The target was UPF0235 protein SAMN02745166_02012, from Verrucomicrobiota.

Target sequence: MNAENLTQLVVRVTPNARKSEILNWGMDEKGRSVLLLKLGAPPVDGKANTELIQFLAKTLGCSKSQITLLRGEGSRQKVLELPQSAYDKLPAVK

Starting nanobody (VHH) sequence: EVQLVESGGGLVQPGGSLTLSCAASGFTVRRYVTAWYRQAPGKKRELVAAINFVGVTNYMDSVKGRFTISRDNAKNSVYLQMNSLRAEDTAVYYCARFRPSGGEVDSWGQGTLVTVSS

The two are predicted to dock like this:
Amino acid sequence: MNAENLTQLVVRVTPNARKSEILNWGMDEKGRSVLLLKLGAPPVDGKANTELIQFLAKTLGCSKSQITLLRGEGSRQKVLELPQSAYDKLPAVK
Amino acid sequence: EVQLVESGGGLVQPGGSLTLSCAASGFTVRRYVTAWYRQAPGKKRELVAAINFVGVTNYMDSVKGRFTISRDNAKNSVYLQMNSLRAEDTAVYYCARFRPSGGEVDSWGQGTLVTVSS
């Protein structure tokens, strides 16, 4: 049984929004494409990160357990790992 | 085969301008992040400018307002317009393509030398 291919997604989050939504693509200082999104959750320990994973799982049609926060748990810019099939569903990727 | 071929480098006086070109083959520039890097002697290669698949650009601080990255999808090419050149801009400039999912360069050009000198 083959494991699904994984890829990384860089996000930049704005917490304390009325609802979670994808805004647009940007770029960081290292030239990485960054998904800009806002989260309907406060920026307190764990709540924004929990909402981020839940929102992306729902939006991309995968389970929360398939999305791993690799870096940035206390930062607005975060690096996630997720299935390539989920990544391909993001706007403008395909 | 993926290839990136830079051209347009040369000797220029401080305050002058150059346009670098990067002709791509083996892939469509519209669908990738492409970037210009530079490397001065004895220094690490550094990101100068990048343009992503939706046309968003980014620049290192020291070149903002002076350099412009652009893309011509019909010619499958990427350009770097360099204005107000300074001695510290002297370097070999490389065109680069990021992996499709982003995060790392997976292809480099051979480089073109830019020398800014009186």

All structures and outcomes here were computed, and none was confirmed by experiment.

## Step 1: Asn52Ser

Predicted affinity fell with Asn52Ser in the binder's CDR2 (numbered sequentially along the chain). Asn52 had hydrogen-bonded to the backbone of target Gly26 and rested against Met27. The variant could not be placed reliably, perhaps because serine is too short to do both jobs. The starting sequence remained the working design.

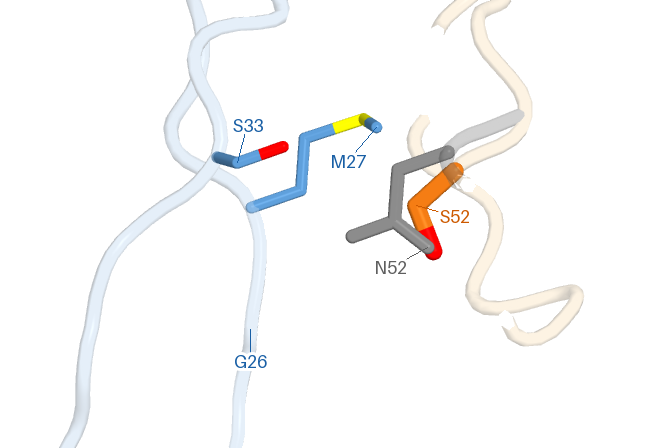
Asn52Ser laid onto the earlier pose, with the old side chain gray, the new one orange and target Gly26, Met27 and Ser33 blue. Dashes in these pictures mark polar contacts in a single prediction; the description keeps to bonds found in a majority of the models.

## Step 2: Phe53Trp

Phe53Trp, also in CDR2, scored level with the working design and was not kept. Phenylalanine had lain against target Trp25 and Ala92; the larger indole kept Trp25 but exchanged Ala92 for Ser33 and Val93. Binder Arg30 also reached target Lys94, and binder Val33 met target Met27, so a broader footprint brought no net benefit.

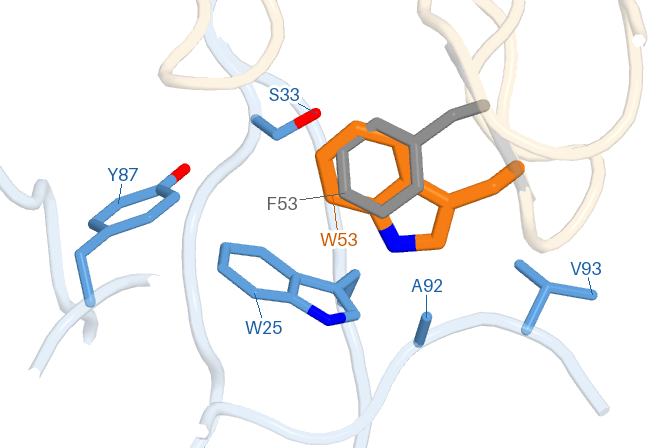
Phe53Trp among target Trp25, Ser33, Ala92 and Val93.

## Step 3: Asn58Asp and Gly103Asp

Pairing Asn58Asp in CDR2 with Gly103Asp in CDR3 was computed to be unfavorable. Asn58 had contacted target Met27 and hydrogen-bonded to the Asp28 backbone, while Gly103 grazed target Arg32. No dependable pose emerged. A carboxylate near target Asp28 and Glu29 could be repelled, although either mutation might have been responsible.

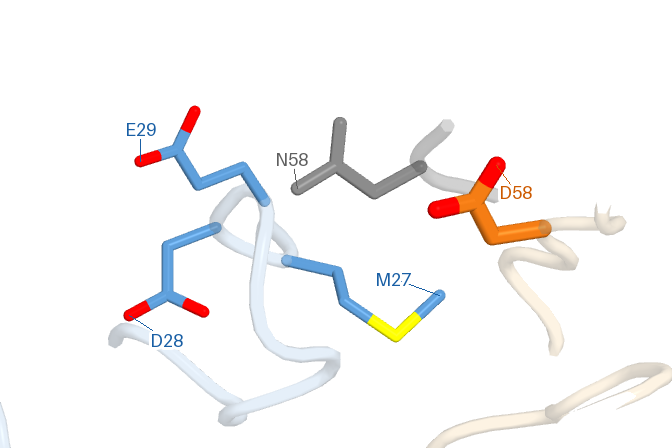
Asn58Asp beside target Met27, Asp28 and Glu29.

## Step 4: Val56Met and Ser101Met

With Val56Met in CDR2 and Ser101Met in CDR3, the nanobody was predicted to bind more weakly. Val56 had sat against target Gly26, and Ser101 had hydrogen-bonded to target Thr7. Methionine is longer than either and has no hydroxyl, so crowding or a lost hydrogen bond was plausible, but the modelled complex was too uncertain to tell.

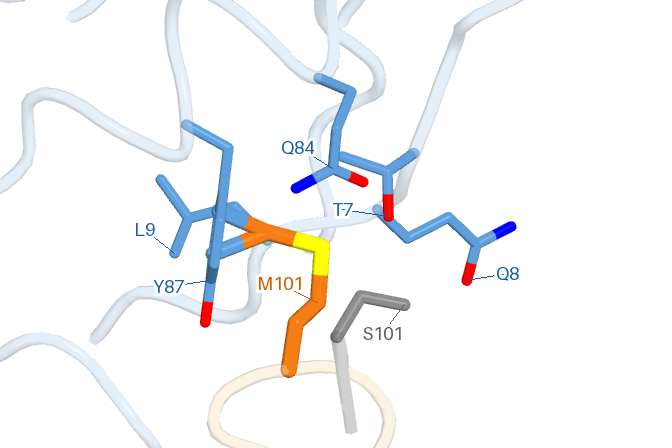
Ser101Met near target Thr7, Gln8, Gln84 and Tyr87.

## Step 5: Asn58Pro

Asn58Pro alone scored below the working design, and its placement was unresolved. Proline lacks the side-chain amide of Asn58, the residue that had bonded to the target's Asp28 backbone. Its ring also constrains the binder's own backbone, which may have distorted this part of CDR2 next to target Met27.

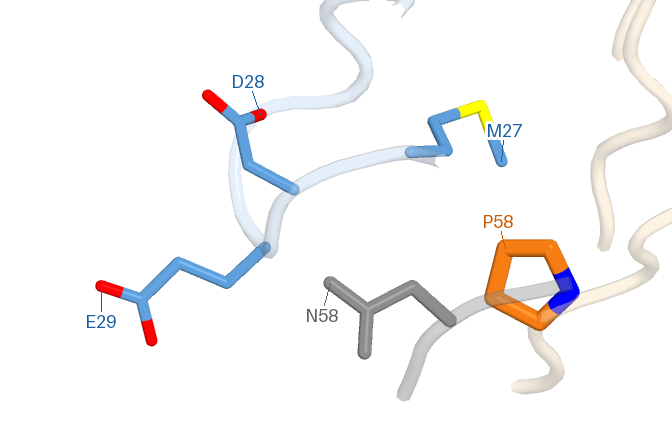
Asn58Pro with target Met27, Asp28 and Glu29.

## Step 6: Arg31Glu and Ser101Met

Combining Arg31Glu in CDR1 with Ser101Met lowered predicted affinity and left no trustworthy pose. Arg31 had made no consistent target contact, whereas Ser101 had bonded to target Thr7. Methionine at 101 was shared with step 4, making it a reasonable suspect, though the charge reversal could also have mattered.

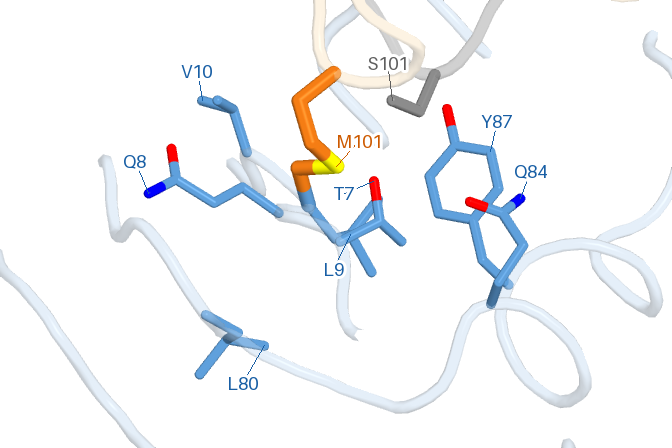
Ser101Met with target Thr7, Gln8, Leu9 and Tyr87.

## Step 7: Asn58Val and Ser101Gly

Predicted affinity rose sharply with Asn58Val and Ser101Gly, and this variant became the working design. Val58 gave up the bond to target Asp28 but stayed against Met27, a natural partner for a hydrophobic side chain. Position 101 traded its bond to target Thr7 for a main-chain hydrogen bond with target Ser33. Binder Gly103 paired similarly with target Gly31, and binder Phe53 reached target Val93. Glycine's flexibility may have let CDR3 settle along the target strand, but the two mutations were not tested separately.

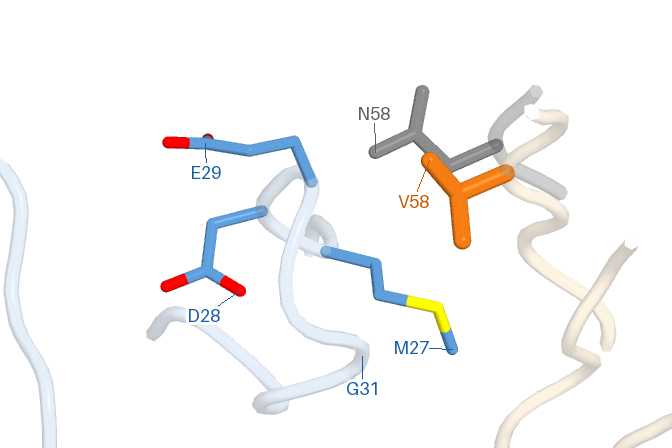
Asn58Val beside target Met27, Asp28, Glu29 and Gly31.

## Step 8: Val58Lys and Gly103Asp

Val58Lys with Gly103Asp scored far below the working design. Val58 had provided a nonpolar contact with target Met27, and Gly103 a backbone pairing with target Gly31. The variant had no well-defined binding mode. Lysine may have brought an awkward charge to the methionine, or aspartate may have disfavored a backbone shape that glycine allowed.

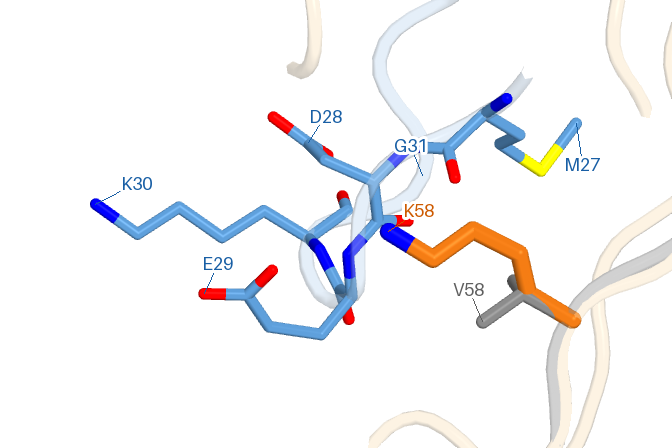
Val58Lys laid onto the earlier pose, near target Met27, Asp28, Glu29 and Lys30.

## Step 9: Val33Thr

Val33Thr in CDR1 was computed to be favorable and was carried forward. Both residues only brushed target Met27, Gly31 and Ser33. The main-chain bonds from binder Gly101 and Gly103 disappeared, as did a contact between binder Phe53 and target Ser33. Threonine offers a similar shape with more polarity, but the contacts did not explain the gain.

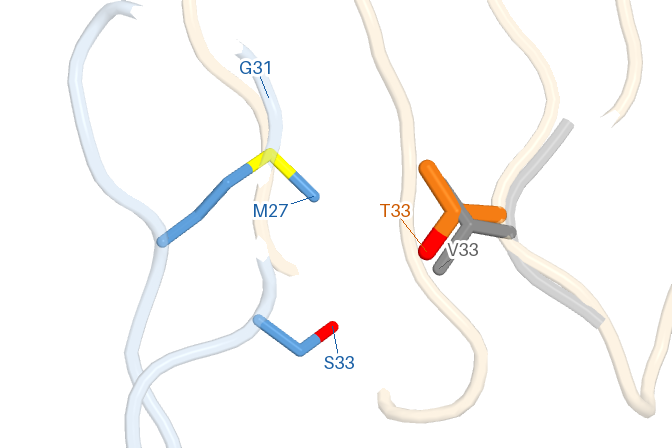
Val33Thr near target Met27, Gly31 and Ser33.

## Step 10: Thr33Tyr and Phe53Trp

The variant carrying Thr33Tyr and Phe53Trp was predicted to bind much more weakly and could not be positioned with confidence. Thr33 had scarcely touched the target, while Phe53 had nestled against target Trp25, Ala92 and Val93. Since Phe53Trp was tolerated in step 2, albeit in an earlier background, crowding by tyrosine or by the two large rings together seemed likely.

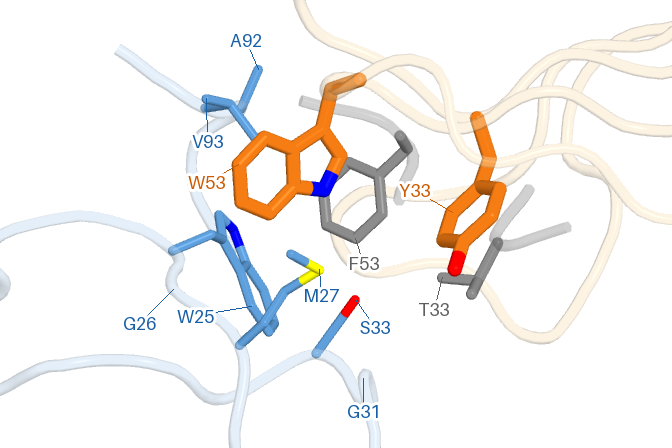
Thr33Tyr and Phe53Trp with target Trp25, Met27, Ser33, Ala92 and Val93.

## Step 11: Thr33Asn

Thr33Asn left predicted affinity essentially unchanged, so threonine stayed. Where threonine had made only glancing contact, asparagine leaned on target Met27 and hydrogen-bonded to target Ser33 and the Gly31 backbone. Binder Gly101 also regained its bond to target Ser33. The cost of stripping water from these polar groups may have offset the new bonds.

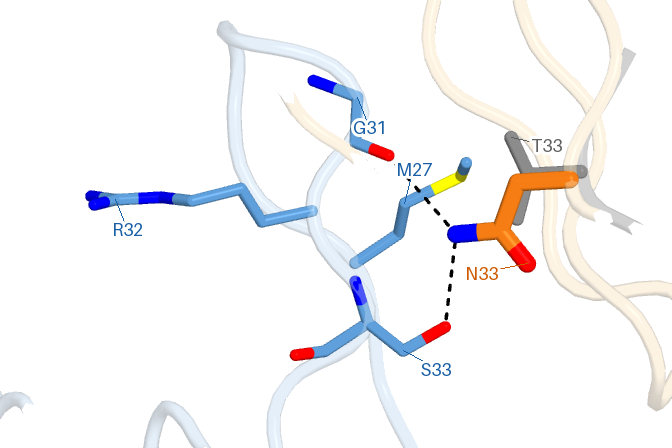
Thr33Asn among target Met27, Gly31, Arg32 and Ser33.

## Step 12: Pro100Arg

Pro100Arg in CDR3 was predicted to bind more tightly and joined the working design. Proline had only skimmed target Thr7. Arginine formed a salt bridge with Asp88 on a target helix, lay against target Val93 and hydrogen-bonded to that residue's backbone. Its own backbone bonded to target Thr7 and Gln84.

Nearby, binder Arg99 gained a bond to the backbone of target Leu6, the binder's Gly101 backbone bonded to target Thr7, and binder Phe53 again met target Ser33. The benefit probably combined a long, positive side chain with a backbone freed from the proline ring.

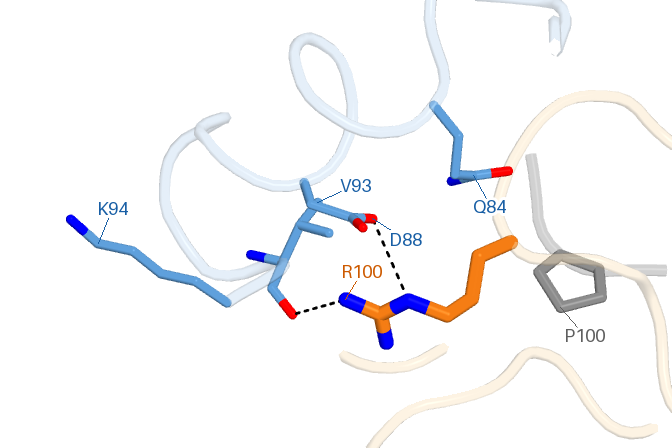
Pro100Arg with target Gln84, Asp88, Val93 and Lys94.

## Step 13: Val56Ser and Phe98Leu

Predicted affinity fell when Val56Ser in CDR2 was combined with Phe98Leu in CDR3. Val56 had covered target Gly26 and Met27, but serine kept only Met27. Leucine hardly reached target Gly31, where Phe98 had rested. Glycines leave the target's backbone exposed, and both smaller replacements probably covered it less well, though their shares of the loss were unknown.

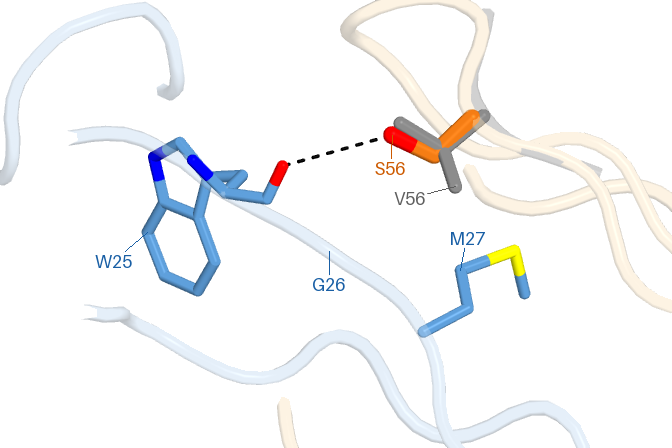
Val56Ser beside target Trp25, Gly26 and Met27.

## Step 14: Ala50Phe

Ala50Phe in CDR2 was computed to be strongly unfavorable, with no reliable complex. Alanine's methyl group had already been in contact with target Met27, so there was probably no room for a phenyl ring, however well its hydrophobic character might suit methionine.

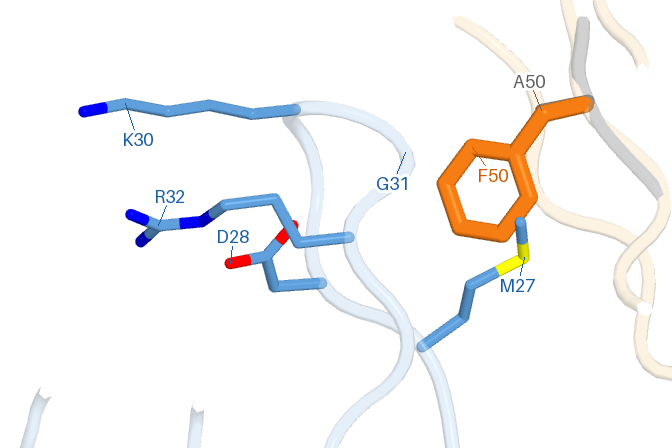
Ala50Phe laid onto the earlier pose, near target Met27, Lys30 and Gly31.

## Step 15: Arg30Ser and Val58Asn

Arg30Ser in CDR1 together with Val58Asn scored about the same as the working design, and neither was kept. Neither residue at binder position 30 engaged the target consistently, and Asn58 preserved the contact with target Met27. Binder Val54 gained target Ala92, while binder Phe53 lost target Ser33 and Val93, and binder Val56 lost Met27. Valine at 58 thus appeared dispensable in this background.

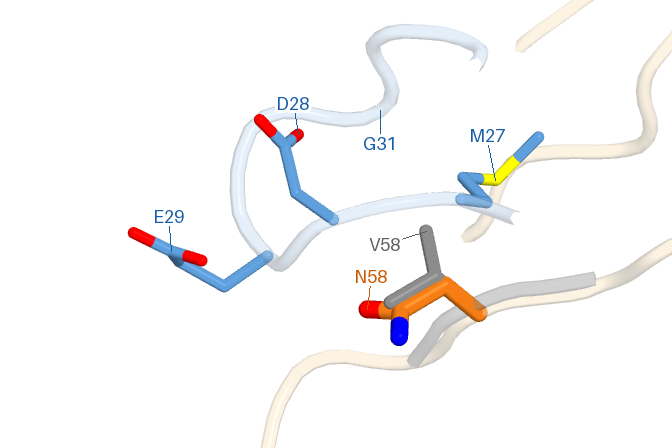
Val58Asn near target Met27, Asp28, Glu29 and Gly31.

## Step 16: Arg100Glu and Gly103Asp

Predicted affinity fell steeply with Arg100Glu and Gly103Asp. Glutamate lost arginine's contacts and put a negative charge close to target Asp88, presumably turning attraction into repulsion. Asp103 made closer contact with target Arg32 than glycine had, but the bonds from binder Arg99 to target Leu6 and from binder Gly102 to target Gln8 vanished. The charge reversal was the likelier cause, although it was not isolated.

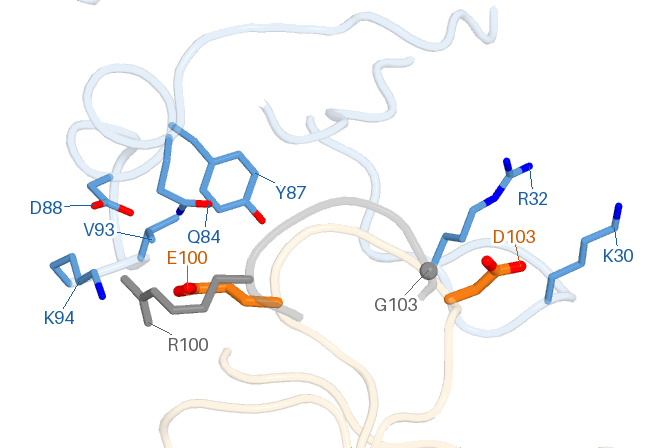
Arg100Glu and Gly103Asp with target Arg32, Gln84, Asp88 and Val93.

## The resulting design

The best design came from step 12. It carried Val33Thr, Asn58Val, Pro100Arg and Ser101Gly, scored far above the start and had a confidently predicted interface.

Final sequence: EVQLVESGGGLVQPGGSLTLSCAASGFTVRRYTTAWYRQAPGKKRELVAAINFVGVTVYMDSVKGRFTISRDNAKNSVYLQMNSLRAEDTAVYYCARFRRGGGEVDSWGQGTLVTVSS

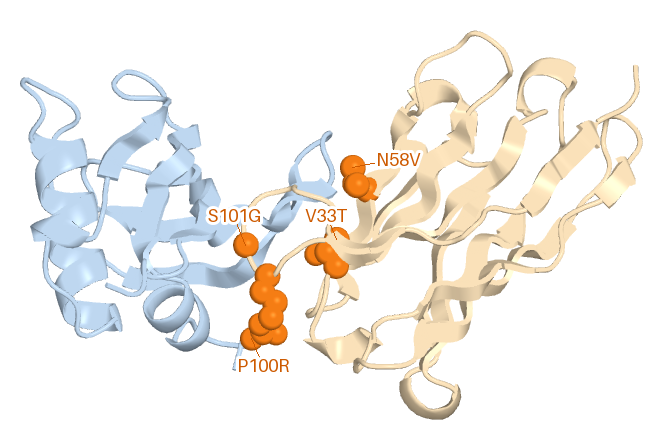
The whole final complex, with the target pale blue, the binder pale orange and the side chains that differ from the start as orange spheres.

The predictions favored a CDR2 fitted closely around target Trp25, Gly26 and Met27: a small Ala50, a hydrogen-bonding Asn52, an aromatic ring at 53, and compact valines at 54 and 56. Binder position 58 accepted valine or asparagine, and position 33 in CDR1 suited a modest polar residue, threonine or asparagine. Framework Leu47 rested against target Lys30 but, like Val54, was never varied.

In CDR3, they favored Phe98 over target Gly31, a positive Arg100 reaching target Asp88, and Arg99, Gly101 and Gly102 hydrogen-bonding along the target strand from Leu6 to Gln8. They argued against bulk at binder position 50, serine at 52 and proline at 58. On the less direct evidence of paired mutations, they also disfavored charge at 58, tyrosine at 33, methionine at 101, smaller residues at 56 and 98, and acidic residues at 100 and 103.